# Designing a nanobody against a Roadblock/LAMTOR2 domain protein

The target is a Roadblock/LAMTOR2 domain-containing protein from a Xanthomonadales bacterium.

Target sequence: MSEKDLLVELKRVLNDYLGNVSSTESVFIATLDGHLLLDRSRFEHPLGQVSPMAGSVLGISETLASQLLKQTLQDNIVIMDKNILGLFKVQDKEDSLFFGVICDRLVNLGKMITFAKITTKEINKVLDEQNLM

Starting nanobody, numbered sequentially along the chain: QVQLQESGGGLVQAGGSLRLSCAASGNTDDIDLSGWYRQAPGKERELVAGIIDDAGAFYADSVKGRFTISRDNAKNTVYLQMNSLKPEDTAVYYCAVDDLGSPSSFSSFNYWGQGTQVTVSS

Predicted complex (target, then binder):
């Protein structure tokens, strides 16, 4: 699969999330060190600045979970006055990625999380088809 | 590689209707995101409406229930049906699109039209 075909397939996965969770404002995929790889938005957010900070949030949360609470971090949910930010790990063997979602504050949280888990599985499936997982 | 041409703007009385059109040419096969923005003099450009393949249409709160976005894939044309127009809708309206093959950017739209003026008199 070429880099362009990978980009096309991943954009389709992001579009599907937007279709399933109508209050979603932005979705993105980034590396854990904060490099934004891909995004789709209904409403603009400063994702180039959000992505690195979100990577730091995940890193600190992982340390809290693993070193202090002896547990595995699953996901991060950040609730703000107008939006909810969700950060969901996408596991691969050598390159750790995360799926980020910014929704309207009034989103159904269960729906947001449920479809995010489906989306991370679809992202992993596309990456496995690239033979680089 | 995508060129956009807006049309359908003009002068209309409050309460009236207009339909804006945005014809796309060039490498249009992978266009999956289309939208309309507007900019009034001295103000920032703002989203009006957009449509994403498989995810449907979305609207700014200020136009919900009055404006409808649609797409005709056979003509590679996106429409904005504008009903119950108000003087506050007066602006230059821009068509914008993105496609599946474009690299990530900090903006969702990679291609923009030159705009069409809509003026709503009281």
């Amino acid at each position: 699969m070429s880099e362009k075909d990978l980009l096309v397939e991943l954009k389709r996965v992001l579009n599907d999330y937007l279709g399933n969770v109508s209050s979603t404002e932005s979705v993105f995929i980034a590396t854990l060190d904060g490099h934004l790889l891909l995004d789709r938005s209904r409403f603009e957010h400063p994702l180039g600045q959000v992505s690195p900070m979100a990577g730091s949030v995940l890193g600190i949360s992982e340390t809290l979970a693993s070193q202090l609470l002896k547990q595995t971090l699953q996901d991060n949910i950040v609730i703000m006055d107008k939006n909810i930010l969700g950060l969901f790990k996408v596991q691969d063997k050598e390159d750790s990625l995360f799926f980020g979602v910014i929704c309207d504050r009034l989103v159904n949280l269960g729906k947001m999380i449920t479809f995010a888990k489906i989306t991370t599985k679809e992202i992993n499936k596309v990456l496995d088809e690239q033979n680089l997982m | 590689q995508v060129q956009l041409q807006e049309s359908g703007g003009g002068l209309v009385q409050a309460g009236g209707s207009l339909r804006l059109s945005c014809a796309a040419s060039g490498n249009t096969d992978d266009i999956d995101l289309s939208g309309w923005y507007r900019q009034a003099p001295g103000k920032e450009r703002e989203l009006v409406a957009g449509i994403i393949d498989d995810a449907g249409a979305f609207y700014a709160d200020s136009v919900k229930g009055r404006f409808t976005i649609s797409r005709d894939n056979a003509k590679n044309t996106v429409y904005l049906q504008m009903n119950s127009l108000k003087p506050e809708d007066t602006a230059v309206y821009y068509c914008a699109v993105d496609d599946l093959g474009s690299p990530s950017s900090f903006s969702s739209f990679n291609y923009w039209g030159q705009g069409t003026q809509v003026t709503v008199s009281s």

Every structure and binding outcome here is a computed prediction, with no experiment behind it.

## The CDR3 loop

Q: The starting nanobody has no reliable pose to read contacts from. What do Gly101 to Thr, Ser105 to Thr and Ser107 to Gly, all in its CDR3, do to predicted affinity?

A: They raise it greatly, and this design becomes the parent sequence. Thr101 rests against target Lys4, Thr105 and Gly107 hydrogen-bond to target Asp39, and Gly107 pairs backbones with target His45. These bonds plausibly anchor the loop, though no single substitution can take the credit.

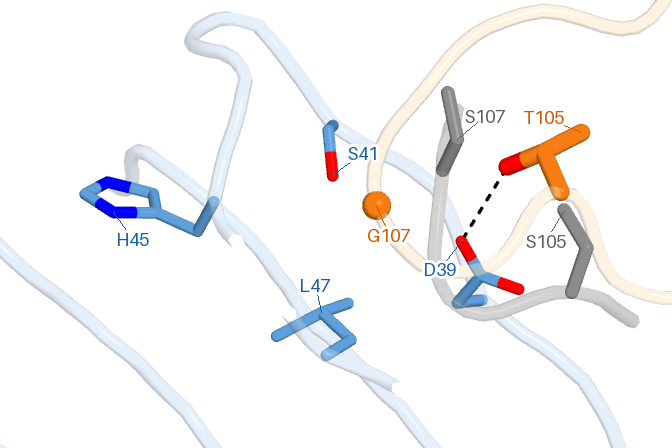
Ser107 to Gly and Ser105 to Thr near target Asp39 and His45, with old side chains gray (laid onto the new pose), new ones orange and target residues blue. Here and below, any dashes link polar atoms that lie close in one sampled model; the description keeps to bonds found in a majority of the models.

Q: Binder Asp98 forms a salt bridge with target Arg40, and Ser108 hydrogen-bonds to target Glu44. Does predicted binding get worse or better with Asp98 to Glu and Ser108 to Pro?

A: Much worse, most likely, and no dependable pose remains. The longer glutamate may misplace its charge, or proline, which lacks serine's hydroxyl, may distort the loop. Neither is kept.

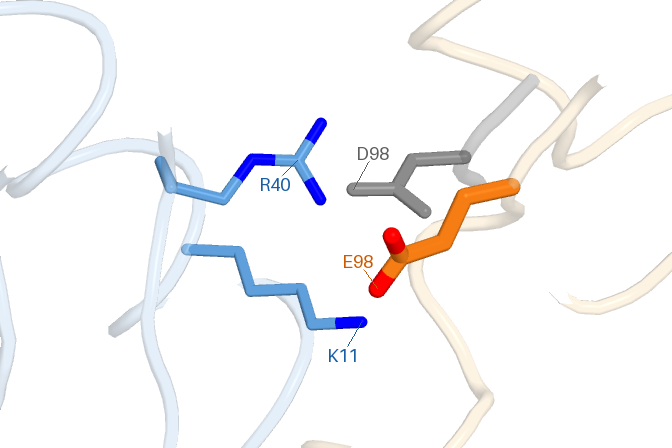
Asp98 to Glu beside target Lys11 and Arg40.

## CDR1, CDR2 and the target helix

Q: In CDR1, Asp32 hydrogen-bonds to target Asn15 and pairs with target Arg40, while CDR3's Thr101 touches target Lys4. Do Asp32 to Val and Thr101 to Ser leave affinity intact?

A: No, predicted affinity drops sharply and the pose becomes uncertain, so the parent sequence stands. Valine can make neither of aspartate's polar bonds, a plausible cause, although threonine's lost methyl group could also matter.

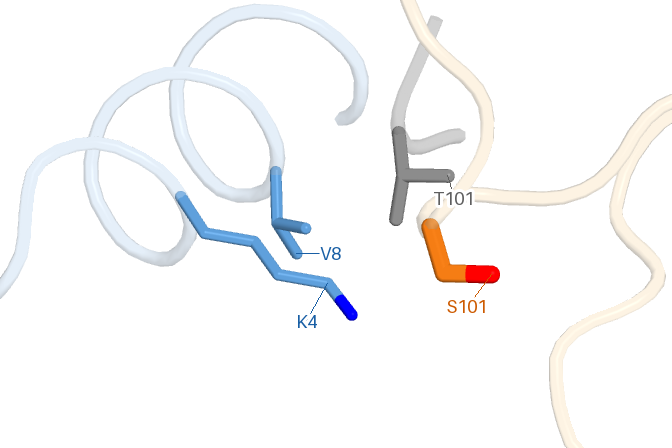
Thr101 to Ser beside target Lys4 and Val8.

Q: Besides Asp32's bonds to target Asn15 and Arg40, CDR2's Ile52 lies against target Asn15 and Leu18. Should Asp32 to Lys with Ile52 to Tyr be considered a downgrade?

A: Yes, a large predicted downgrade, with no convincing pose, and both are dropped. Lysine would bring a positive charge toward Arg40, and tyrosine may be too bulky beside the helix.

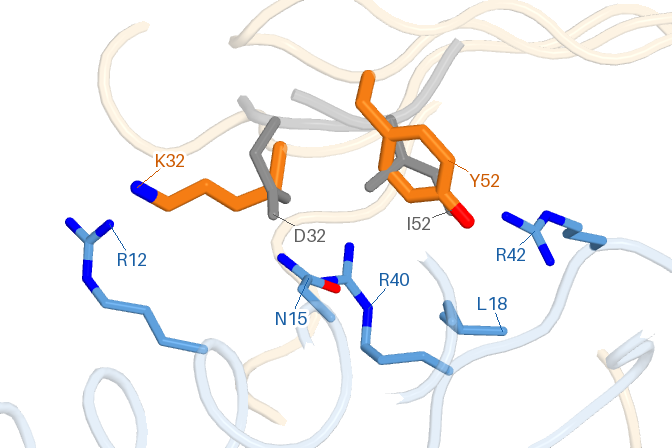
Ile52 to Tyr and Asp32 to Lys, laid onto the earlier pose near target Asn15, Leu18 and Arg40.

Q: Asp54, in CDR2, has no lasting contact with the target. What's the likely effect of Asp54 to Arg?

A: Likely a gain in binding, and it joins the parent sequence. Arg54 forms a salt bridge with target Asp16 and lies along target Arg12 and Asn15. Binder Ala55 and Phe106 also pick up contacts with target Leu18 and Gly48, respectively. The new charge pair and packing apparently outweigh the like charge of Arg12.

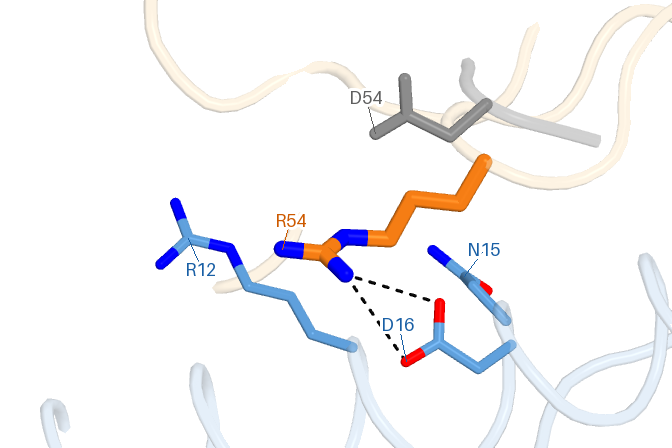
Asp54 to Arg beside target Arg12, Asn15 and Asp16.

## The target strand and the stretch beyond it

Q: Binder Asp98 still pairs with target Arg40. What does Asp98 to Gln alone do to predicted affinity?

A: It reduces it, so Asp98 stays. Neutral glutamine offers Arg40 only a hydrogen bond, suggesting that the charge matters here. Elsewhere, framework Tyr37 and Arg45 lose their bonds to target Arg42 and Glu44, and Thr105 loses its backbone bond to target Asp39.

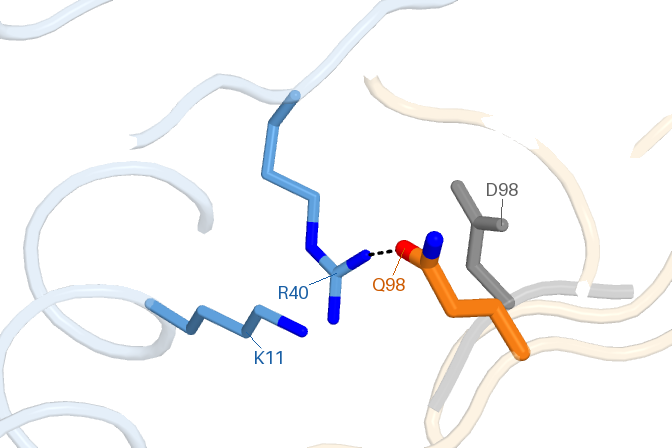
Asp98 to Gln beside target Lys11 and Arg40.

Q: CDR3's Phe106 sits against target Leu36 and Gly48, and its backbone bonds to target Asp39 and Leu47. Is binding worse or better with Phe106 to Tyr?

A: Most likely neither, and the parent sequence is unchanged. Tyrosine keeps the packing and the Asp39 bond, so there seems to be room for its hydroxyl. The Leu47 bond and Gly107's bond to target His45 disappear at no evident cost.

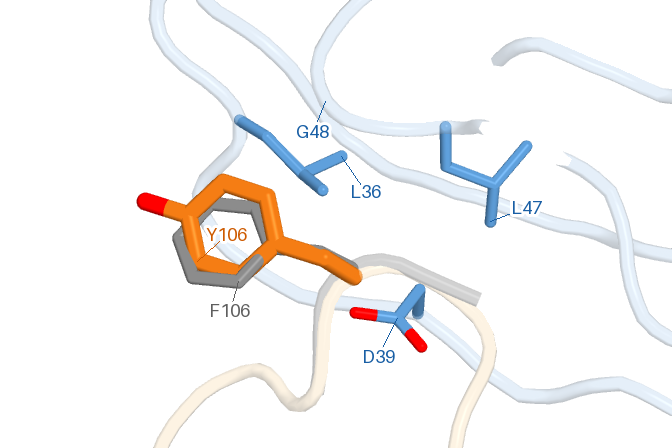
Phe106 to Tyr among target Leu36, Asp39, Leu47 and Gly48.

Q: CDR2's Phe58 leans on target Arg42, Phe106 has the contacts just described, and Gly107 bonds to target Asp39 and His45. Do Phe58 to Tyr, Phe106 to Tyr and Gly107 to Ser leave affinity intact?

A: No, predicted affinity falls steeply, no reliable pose emerges, and all three are discarded. Tyr106 was tolerated alone, so suspicion falls on Tyr58, Ser107 or the combination.

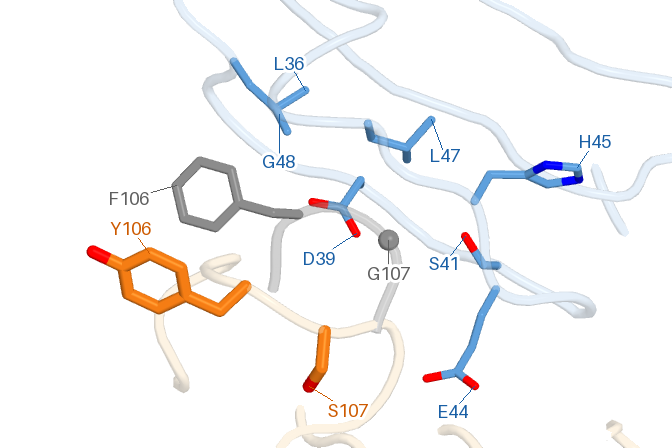
Phe106 to Tyr and Gly107 to Ser, laid onto the earlier pose near target Asp39, His45 and Leu47.

Q: Binder Ile52 touches target Asn15, Ala55 touches target Leu18, and Phe106 meets target Leu36, Asp39, Leu47 and Gly48. Is a design with Ile52 to Glu, Ala55 to Pro and Phe106 to Asn a downgrade?

A: No, it is predicted to be essentially a lateral move, and is not adopted. Glu52 pairs with target Arg42, Pro55 grazes that arginine, and Asn106 retains only the backbone bond to Asp39. Asp98 gains a salt bridge to target Lys11, while Arg54 leaves target Arg12 and Asn15. New charge pairs may offset the lost packing.

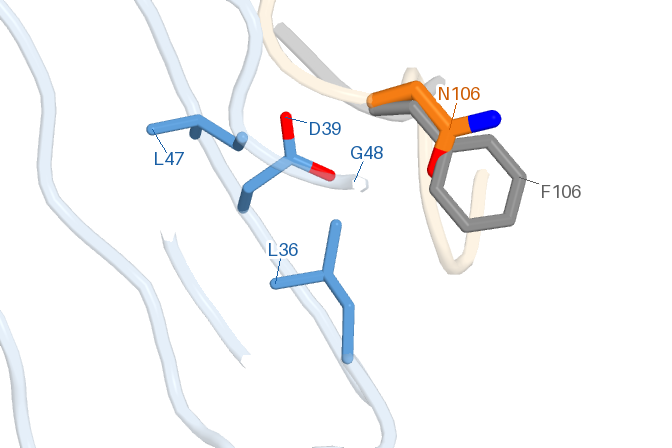
Phe106 to Asn among target Leu36, Asp39, Leu47 and Gly48.

Q: Binder Phe106 still lies on target Leu36 and Gly48 and bonds to target Asp39 and Leu47, while Gly107 bonds to Asp39 and His45. What's the likely effect of Phe106 to Glu with Gly107 to Arg?

A: Likely a gain in binding, and both enter the parent sequence. Neither new residue holds a steady target contact, and Tyr37, Arg45 and Thr105 of the binder each lose a bond. In CDR2, Ala55 gains a backbone bond to target Arg42 and Phe58 reaches target Phe43. The nanobody may sit differently, but the contacts don't readily explain the gain.

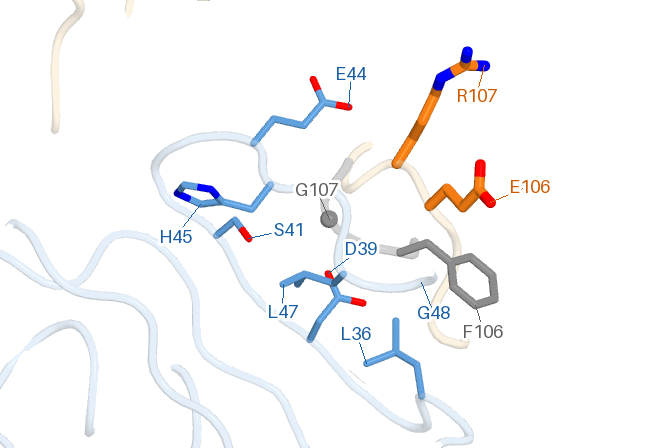
Phe106 to Glu and Gly107 to Arg near target Asp39, Glu44, His45 and Leu47.

Q: Binder Phe58 now rests on target Arg42 and Phe43. What does Phe58 to Tyr alone do to predicted affinity?

A: It reduces it drastically, leaving no trustworthy pose, so Phe58 stays. The extra hydroxyl may crowd the site or be buried without a partner. This substitution could also account for the earlier loss in the design containing Tyr58.

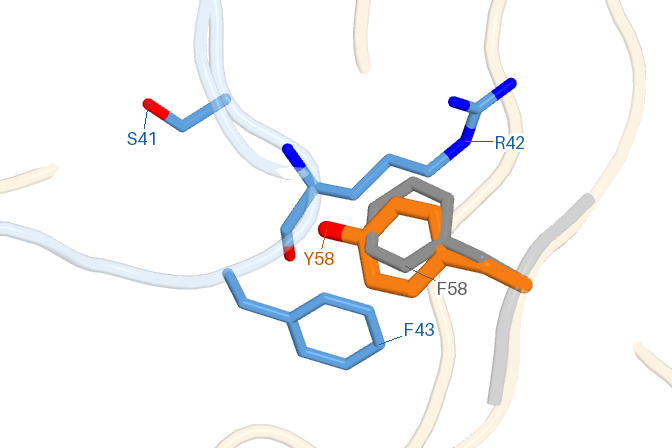
Phe58 to Tyr, laid onto the earlier pose beside target Ser41, Arg42 and Phe43.

Q: CDR1's Leu33 lies against target Arg40, and CDR3's Arg107 has no stable contact. Does binding get worse or better with Leu33 to Lys and Arg107 to Gly?

A: Better, most likely, and both are carried forward. Lys33 hydrogen-bonds to the backbone of target Ser41, and Ile52 gains contact with target Arg42. Gly107 only skims the target, but Glu106 now makes backbone bonds to target Asp39 and His45. Lysine's reach, glycine's flexibility or both may be responsible.

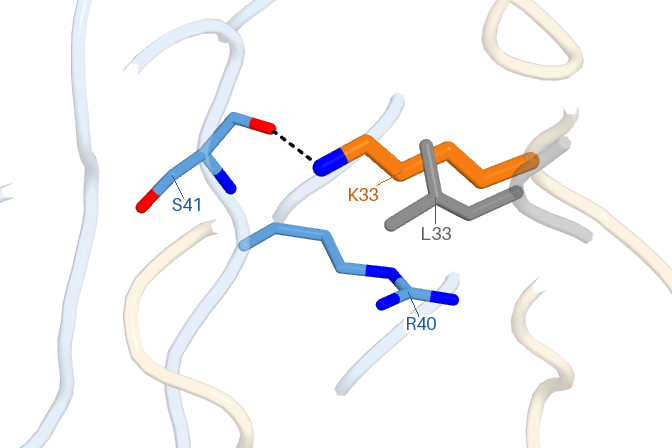
Leu33 to Lys beside target Arg40 and Ser41.

## Along the helix from Lys4 to Gly19

Q: Binder Asp32 bonds to target Asn15 and Arg40, and Thr101 touches target Lys4. Do Asp32 to Glu and Thr101 to Phe leave affinity intact?

A: No, predicted affinity drops a long way, and neither is kept. Glu32 preserves both bonds and Phe101 touches target Val8 as well as Lys4, but binder Leu100 loses target Arg12. The larger side chains may shift the loops, though the contacts hardly explain so large a loss.

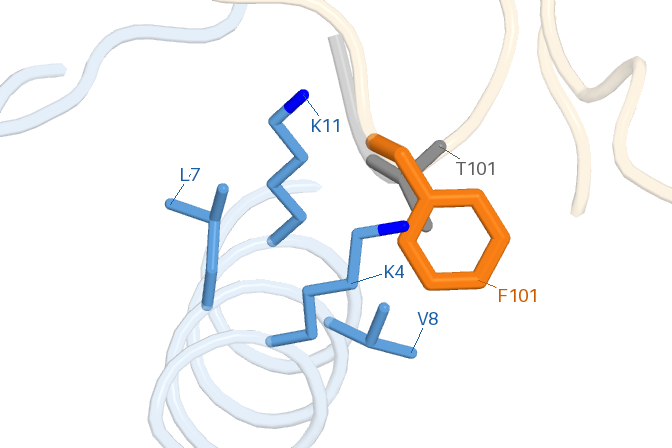
Thr101 to Phe beside target Lys4, Leu7, Val8 and Lys11.

Q: Binder Asp53 and Ser108 only brush target Asn15 and Glu44, while Arg54 pairs with target Asp16 and lies along Arg12 and Asn15. Is a design with Asp53 to Gln, Arg54 to Trp and Ser108 to Asn a downgrade?

A: Yes, a large one by prediction, so the parent sequence stands. Gln53 and Asn108 remain marginal, and Trp54 merely grazes target Asp16 and Gly19. Binder Ile52 and Glu106 also lose target Arg42 and His45, respectively. Losing Arg54's salt bridge and packing is the likeliest cause, though it is not isolated.

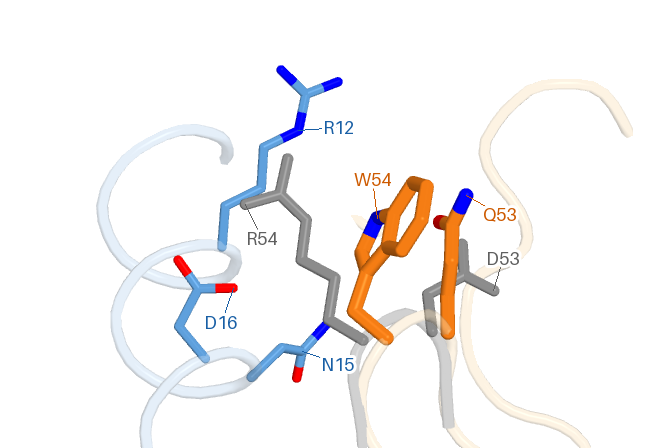
Arg54 to Trp and Asp53 to Gln beside target Arg12, Asn15 and Asp16.

Q: CDR2's Tyr59 lightly touches target Phe43, and CDR3's Leu100 nestles against target Val8, Lys11 and Arg12. What's the likely effect of Tyr59 to Pro with Leu100 to Val?

A: Likely a loss in binding, and both are set aside. Pro59 makes no steady contact and Val100 reaches only Val8, although binder Asp30 gains a salt bridge to target Lys4 and Thr105 a bond to target Asp39. Valine is probably too short to span the helix surface, and proline may also disturb the backbone.

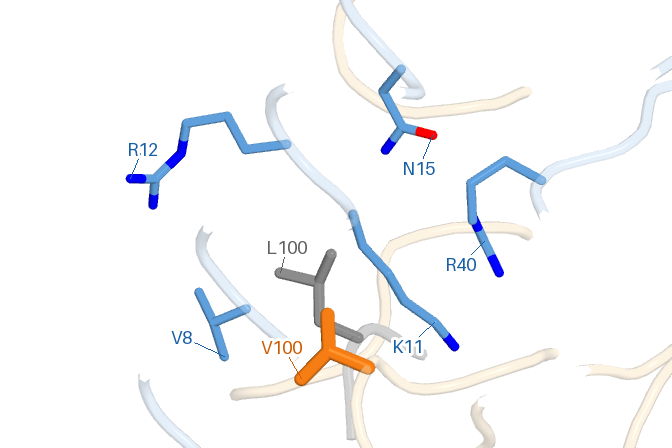
Leu100 to Val beside target Val8, Lys11 and Arg12.

Q: Binder Asp32 links target Asn15 and Arg40, and Leu100 covers target Val8, Lys11 and Arg12. What do Asp32 to Tyr and Leu100 to Pro do to predicted affinity?

A: They reduce it greatly, no credible pose remains, and neither is kept. Tyrosine gives up the charge that suits Arg40, while proline shortens the side chain and constrains CDR3. Either could be enough.

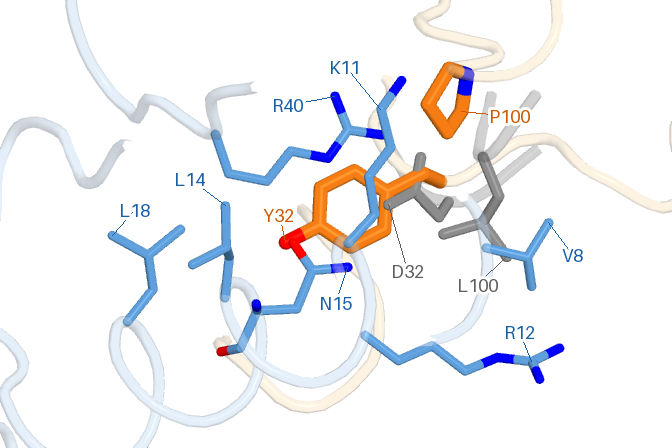
Leu100 to Pro and Asp32 to Tyr, laid onto the earlier pose near target Val8, Lys11, Arg12, Asn15 and Arg40.

## What this target wants

The best design carries Leu33 to Lys, Asp54 to Arg, Gly101 to Thr, Ser105 to Thr, Phe106 to Glu and Ser107 to Gly. It has a confidently modelled interface and is predicted to bind far better than the start.

Final sequence: QVQLQESGGGLVQAGGSLRLSCAASGNTDDIDKSGWYRQAPGKERELVAGIIDRAGAFYADSVKGRFTISRDNAKNTVYLQMNSLKPEDTAVYYCAVDDLTSPSTEGSFNYWGQGTQVTVSS

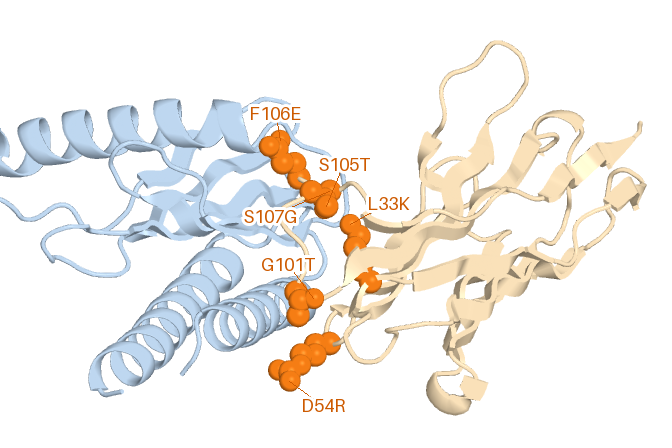
The final complex, with the target pale blue, the binder pale orange and side chains that differ from the start as orange spheres.

The predictions favor short acidic side chains at binder positions 32 and 98, both facing target Arg40, and arginine at 54 facing target Asp16. They favor leucine at 100 and threonine at 101 along the helix, and phenylalanine at 58 against target Arg42 and Phe43. Lys33 reaches the backbone of target Ser41, while CDR3's backbone bonds to target Lys11, Asp39, Arg40 and His45. Position 106 appears permissive, perhaps because much of its bonding uses the backbone.

The clearest things to avoid are tyrosine at 58 and glutamine at 98, each predicted to weaken binding on its own. Every design that replaces Asp32, Leu100 or Thr101 also fares worse in the predictions, though always with another substitution present.